# Designing a minibinder for a Strongyloidea globin

The target is a globin family profile domain-containing protein from Strongyloidea.

Target sequence: MAEQEEVAKICEEYQKVADKYGLFERMFIQLFLEEEVELSVHFGLDNLKEDELRKDQRFRTHVGKFQRFLTGIMEMLSKGPDQAENIVQVLR

Starting minibinder: MSRRERRRLFRRLVEGAEESEEEFRRLIRKARRGERLSRREAERLERIMEVYAGLIAFVLLGDVDPDEEVRRRARRAVAFLIILPFQ

Folding the sequences together gives this model.
Amino acid sequence: MAEQEEVAKICEEYQKVADKYGLFERMFIQLFLEEEVELSVHFGLDNLKEDELRKDQRFRTHVGKFQRFLTGIMEMLSKGPDQAENIVQVLR
Amino acid sequence: MSRRERRRLFRRLVEGAEESEEEFRRLIRKARRGERLSRREAERLERIMEVYAGLIAFVLLGDVDPDEEVRRRARRAVAFLIILPFQ
């Protein structure tokens, strides 16, 4: 199957975006306010409006941490298969 | 890739994430506790991470399925990943 190759192409498209933080920020805001409102409760950020979330340091820290985590994973995966031990290290 | 190929891949990734959710939770918790994963477990975890990485890349790019139910399932899988590693 060419699934791994197709996934790599989509991840590569993402990696070419200059403002990656902006993409993650928008995704988190959409999840918090529109699709998965329970998520904001888990982070203790419920009751904040969009403008307040964008300024909130806790929110920005969570977005940044997830961005770094996922970008690191995507970079390892772009090197091809056999990244299992590297992936485990990142998760630790 | 064509639009049709992208849509097919997106749906497969959603299904893959849903099918692997319980195993993913177990493997993440094992790794975070410092327990050693077998070669099979580590390879499985890599395959699961490929699914989630691809799915999230689609969501970040806004290249998602036109069916609202499929989009909702995708976002639930993303939310699961966001919460799990940070608890």
């Amino acid at each position: 199957m060419a699934e791994q190759e197709e996934v790599a192409k989509i991840c590569e498209e993402y990696q070419k975006v200059a403002d990656k933080y902006g993409l993650f920020e928008r995704m988190f805001i959409q999840l918090f306010l529109e699709e998965e409102v329970e998520l904001s409760v888990h982070f203790g950020l419920d009751n904040l409006k969009e403008d307040e979330l964008r300024k909130d340091q806790r929110f920005r820290t969570h977005v940044g941490k997830f961005q770094r985590f996922l970008t690191g994973i995507m970079e390892m995966l772009s090197k091809g298969p056999d990244q299992a031990e590297n992936i485990v290290q990142v998760l630790r | 890739m064509s639009r049709r190929e992208r849509r097919r891949l997106f749906r497969r990734l959603v299904e893959g994430a849903e099918e692997s959710e319980e195993e993913f939770r177990r493997l993440i918790r094992k790794a975070r506790r410092g327990e050693r994963l077998s070669r099979r477990e580590a390879e499985r975890l890599e395959r699961i991470m490929e699914v989630y990485a691809g799915l999230i890349a689609f969501v970040l790019l806004g290249d998602v399925d036109p069916d609202e139910e499929v989009r909702r399932r995708a976002r639930r899988a993303v939310a699961f990943l966001i919460i799990l590693p940070f608890q």

All structures and binding effects here are predicted by computation, and none is measured experimentally.

## The binder's second and third helices

What does A42D do in binder helix 2? It is predicted to be tolerated, and the starting design remains the baseline, the best design so far. Alanine only grazes target A84 and V88. Aspartate rests against A84 but brings a negative charge near target D82, so the two effects may cancel.

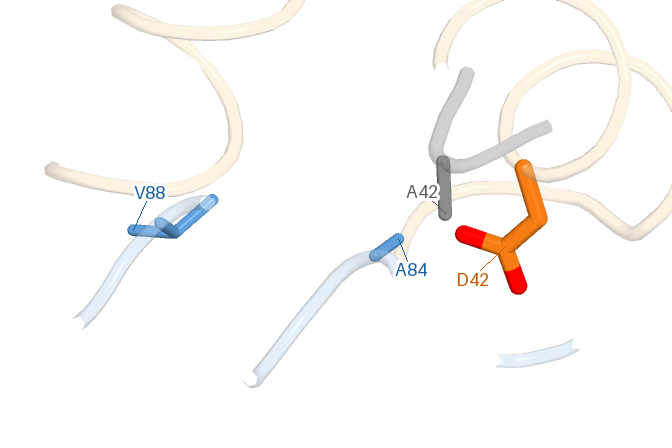
A42D beside target A84 and V88, with the old side chain gray, the new one orange and target residues blue. These views use one predicted model apiece and draw its polar contacts as dashes; some don't hold up in repeat predictions, and the text doesn't count them.

How does R75H/I82Y fare in helix 3? Predicted binding is about the same, so neither change is kept. Histidine still lies against target L31 and E35 but gives up arginine's salt bridge to E35. Tyrosine retains isoleucine's contacts with target F28, F43 and F66 and adds L39, suggesting that this hydrophobic patch has room for a ring.

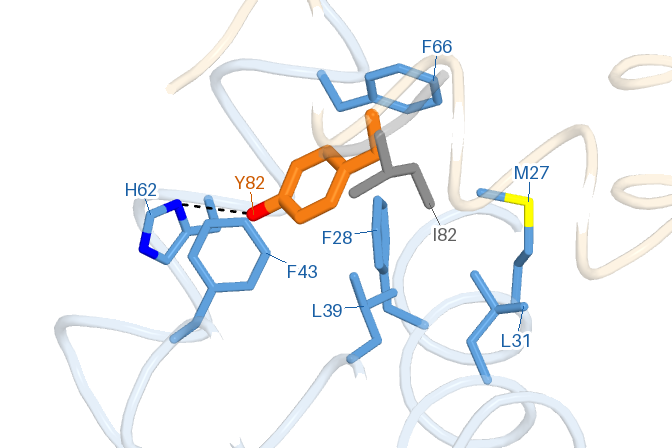
I82Y among target F28, L39, F43 and F66.

What follows from R12N/E50N, in helices 1 and 2? The pair is predicted to be tolerated, and the baseline stands. Binder position 12 loses its salt bridge to target E3, while position 50 keeps target L77 and lets go of Q4. Neither lost contact appears essential.

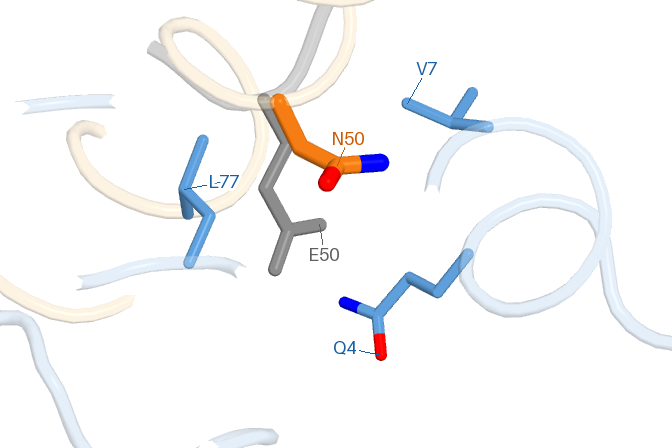
E50N with target Q4, V7 and L77.

Does E68N in helix 3 alter predicted binding? Hardly, and it is not adopted. The glutamate sits near another negative charge, target E35, whereas asparagine makes no lasting contact. Removing that possible repulsion seems to offer little.

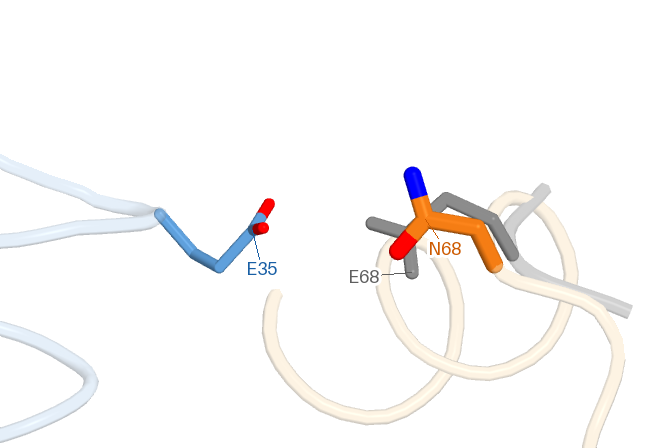
E68N near target E35.

## Around target E13, M27 and neighboring patches

What happens with M1R/L61M, at the binder's N-terminus and in helix 2? Predicted binding is weaker, and both changes are dropped. Binder M1 touches target E6 and I10; arginine forms a salt bridge with E6 but leaves I10 and approaches the positive K9. Binder position 61 trades target E13 and Y14 for V17. Charge repulsion or lost packing could be responsible.

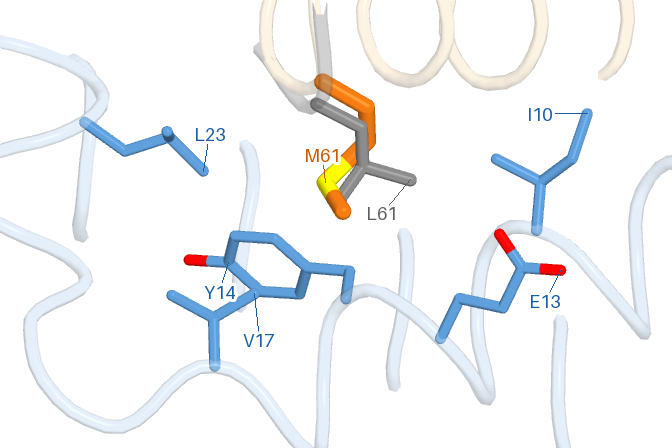
L61M with target E13, Y14 and V17.

What is the effect of R75F in helix 3? It is predicted to be advantageous and enters the baseline. Phenylalanine keeps arginine's packing against target L31 and E35 and adds Q30. Binder R71 takes over the salt bridge to E35. The ring may cover this surface better while its neighbor supplies the charge; the earlier histidine variant gains neither the Q30 contact nor the replacement bridge.

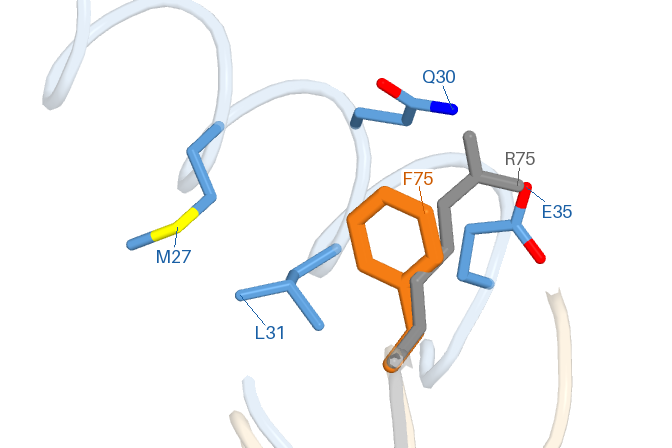
R75F beside target Q30, L31 and E35.

How does the design respond to M49F in helix 2? Predicted binding holds level, so methionine stays. Both side chains touch target I73 and I87, and the ring also reaches F69 and L91. The contacts do not explain why this broader packing brings no gain.

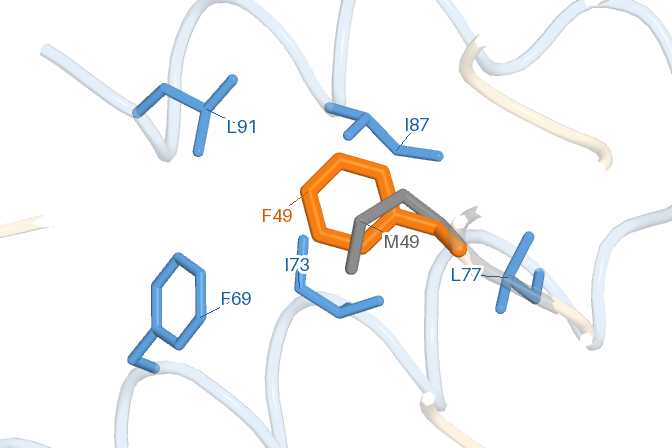
M49F among target F69, I73, I87 and L91.

What about D63N, in the loop after helix 2? This change is predicted to be tolerated and is not retained. Aspartate lies near the similarly charged target E13, which asparagine merely brushes. As at binder position 68, neutralizing the charge makes little difference.

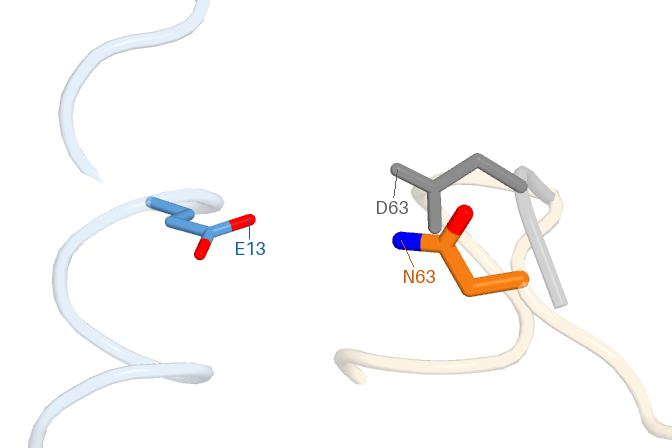
D63N near target E13.

Where does R32L/L61F, in helices 1 and 2, lead? Predicted binding is far weaker, and the pair is discarded. Binder position 32 only skims the region around target L91 with either side chain. Phenylalanine at 61 keeps target E13 and Y14 and adds I10, but binder M1 loses I10, binder A57 loses target C11, and binder R6 loses its salt bridge to E13. The ring may displace its neighbors, although R32L could also contribute.

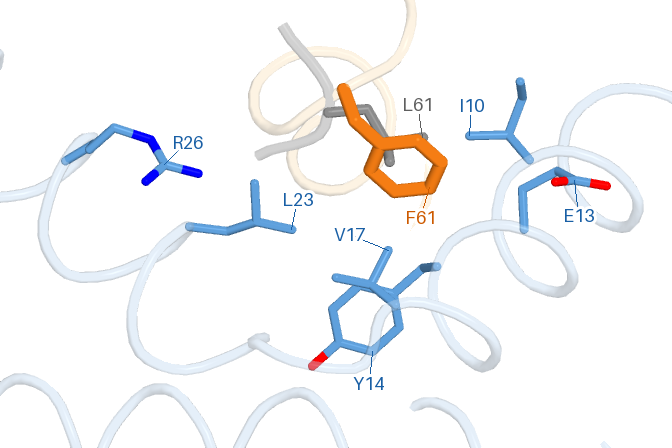
L61F with target I10, E13 and Y14.

What does R44I/L60W do in helix 2? It is predicted to be severely damaging, so the baseline stays. Binder position 44 has no stable target contact before or after. Binder L60 nestles among target Y14, L23, F24 and M27, with a backbone hydrogen bond to R26. Tryptophan keeps only L23 and M27 and adds a hydrogen bond to target Q30. A poor fit of the bulky ring is the likelier cause, though it is not tested alone.

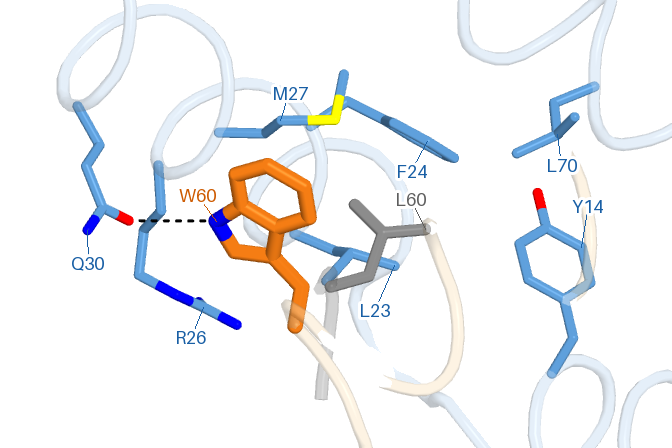
L60W among target Y14, L23, F24, R26, M27 and Q30.

## Along the binder's second helix

How does R47K compare with the baseline? Predicted binding is essentially unchanged, and arginine remains. The change preserves the positive charge, and neither side chain engages the target consistently.

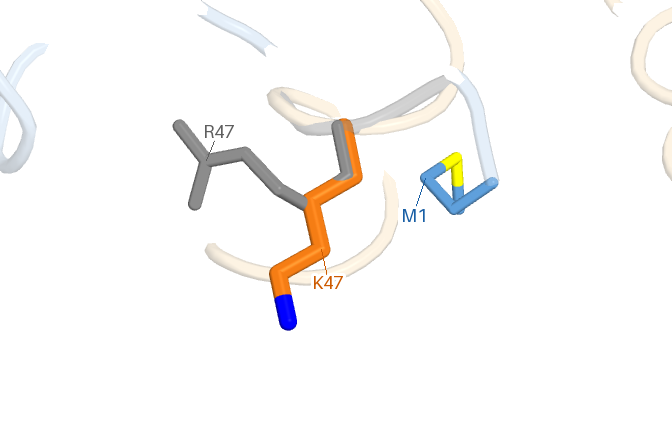
R47K shown with target M1.

What comes of E50R/V59I? Predicted binding is stronger, and both changes join R75F in the baseline. Arginine keeps glutamate's contact with target L77 and adds hydrogen bonds to the backbone of L77 and G80. Backbone carbonyls near a helix end can accept such bonds, which glutamate cannot donate. Isoleucine, like valine, lies against target M27, with slightly more hydrophobic bulk. Either change could account for the gain.

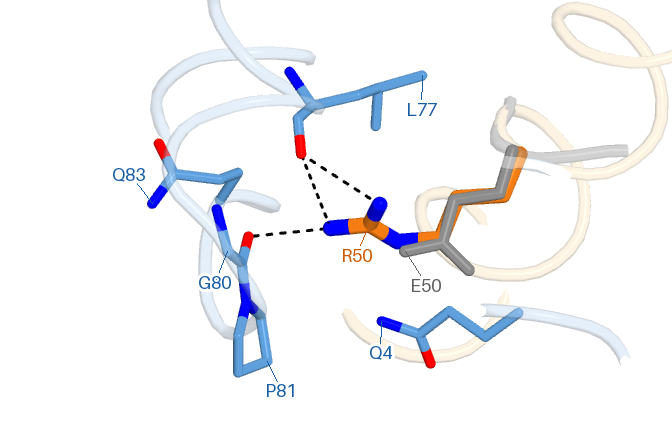
E50R beside target L77 and G80.

## The aromatic patch at target F66 and the edge at E36

How does R76V/F86W in helix 3 turn out? It is predicted to be damaging and is set aside. Valine largely loses arginine's contact with target E36. Binder F86 touches target F43, H62, K65 and F66, whereas tryptophan only grazes F66. The larger ring may not fit, but this round cannot separate the two changes.

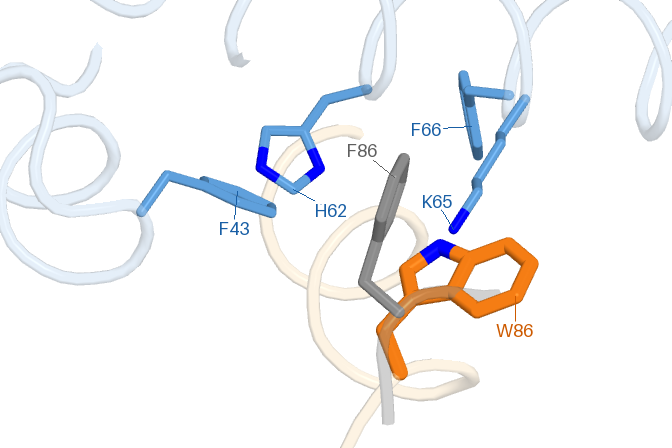
F86W with target F43, H62, K65 and F66.

And F58L/P85F, in helices 2 and 3? The pair is predicted to be advantageous and is carried forward. Leucine at 58 preserves the contact with target I10. Phenylalanine at 85 keeps target F66 and F69, and replaces proline's backbone hydrogen bond to target K65 with packing against that residue. An aromatic ring plausibly suits the two phenylalanines and lysine's hydrocarbon stem, though F58L may share the credit.

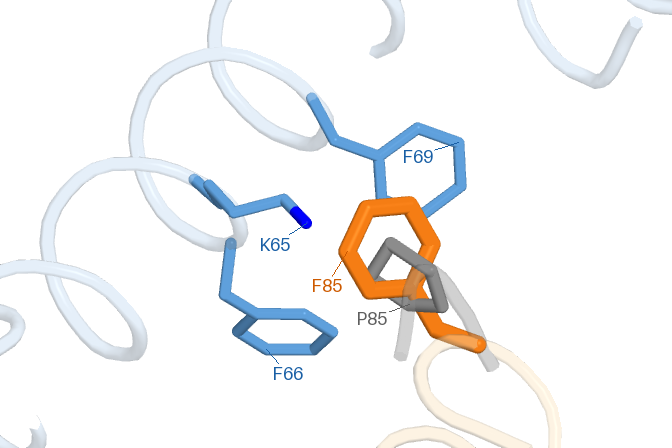
P85F beside target K65, F66 and F69.

What results from V51I/A79F, also in helices 2 and 3? Predicted binding stays similar, and the baseline is unchanged. Binder position 51 remains at the fringe of target E3. Phenylalanine at 79 meets target E36 and L39 just as alanine does, so the added bulk finds no new partners.

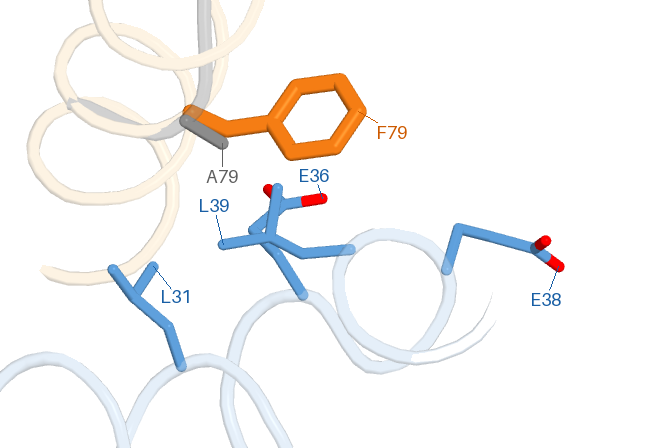
A79F with target E36 and L39.

Does R36I/R76K, in the loop after helix 1 and in helix 3, make a difference? It is predicted to be tolerated, but is not kept. Binder position 36 only brushes target R92 either way. Lysine at 76 retains the charge while mostly losing target E36, suggesting that this contact is dispensable.

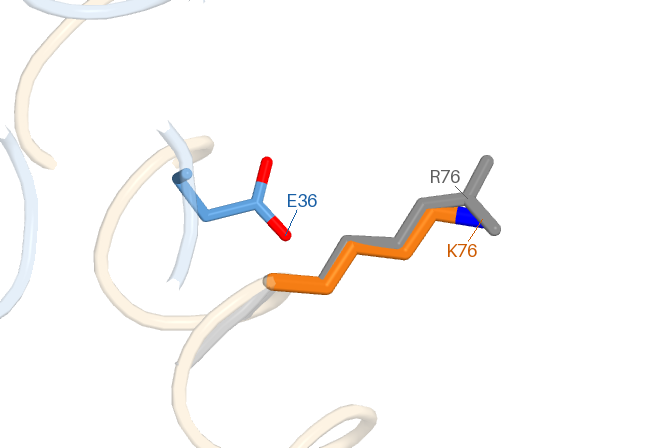
R76K near target E36.

How does I28L/L81F fare in helices 1 and 3? Predicted binding is comparable, so the baseline holds. Either side chain at binder position 28 touches target L91. Phenylalanine at 81 keeps target F66 and adds F69 and L70, but binder F86 loses target K65 and binder A31 loses target L91. The gains and losses may balance.

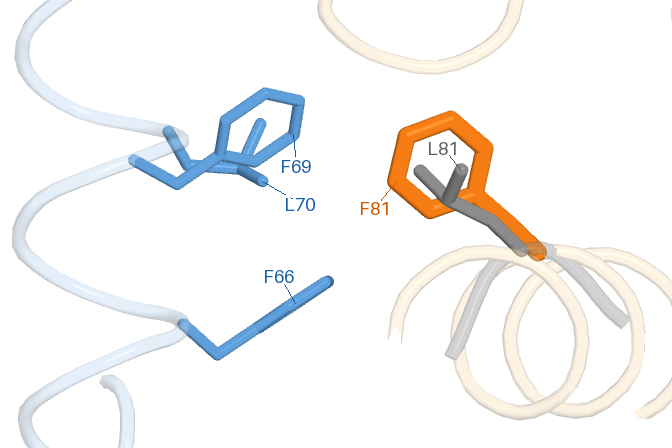
L81F among target F66, F69 and L70.

## The whole interface

The best design carries E50R/F58L/V59I/R75F/P85F. Its predicted binding is far stronger than that of the start, and its interface is modelled with confidence.

Final minibinder: MSRRERRRLFRRLVEGAEESEEEFRRLIRKARRGERLSRREAERLERIMRVYAGLIALILLGDVDPDEEVRRRAFRAVAFLIILFFQ

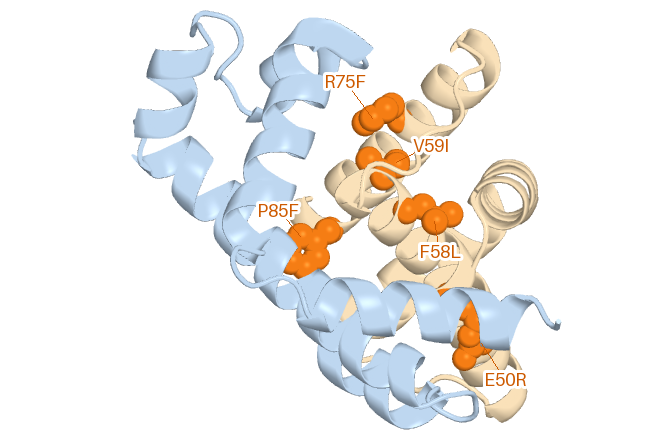
The final complex, with the target pale blue, the binder pale orange and side chains that differ from the start as orange spheres.

The predictions favor a broad hydrophobic face with polar contacts at its edges. In helix 2, the aliphatic binder residues I56, I59 and L60 cover the region around target M27, while binder L58 meets target I10. In helix 3, binder L81, I82, F85 and F86 surround target F66. Phenylalanine at binder position 75, against target Q30, L31 and E35, is the only gain traced to a single change; E50R/V59I and F58L/P85F are favored as pairs.

At the edges, binder R6, R12 and R71 pair with target glutamates, although R12 appears replaceable. Binder E46 hydrogen-bonds to the backbone of target D82, Q83 and A84. Binder R50 ends up against target Q4, V7 and L77 without its earlier hydrogen bonds, so those bonds may not be required.

The predictions favor keeping leucine at binder positions 60 and 61 and phenylalanine at 86, and avoiding tryptophan at 60 or 86 and methionine or phenylalanine at 61. Each warning rests on paired changes, and L61 has no steady target contact in the final model, so its role may be indirect. Simply enlarging a side chain or neutralizing a like charge is not reliably expected to strengthen binding.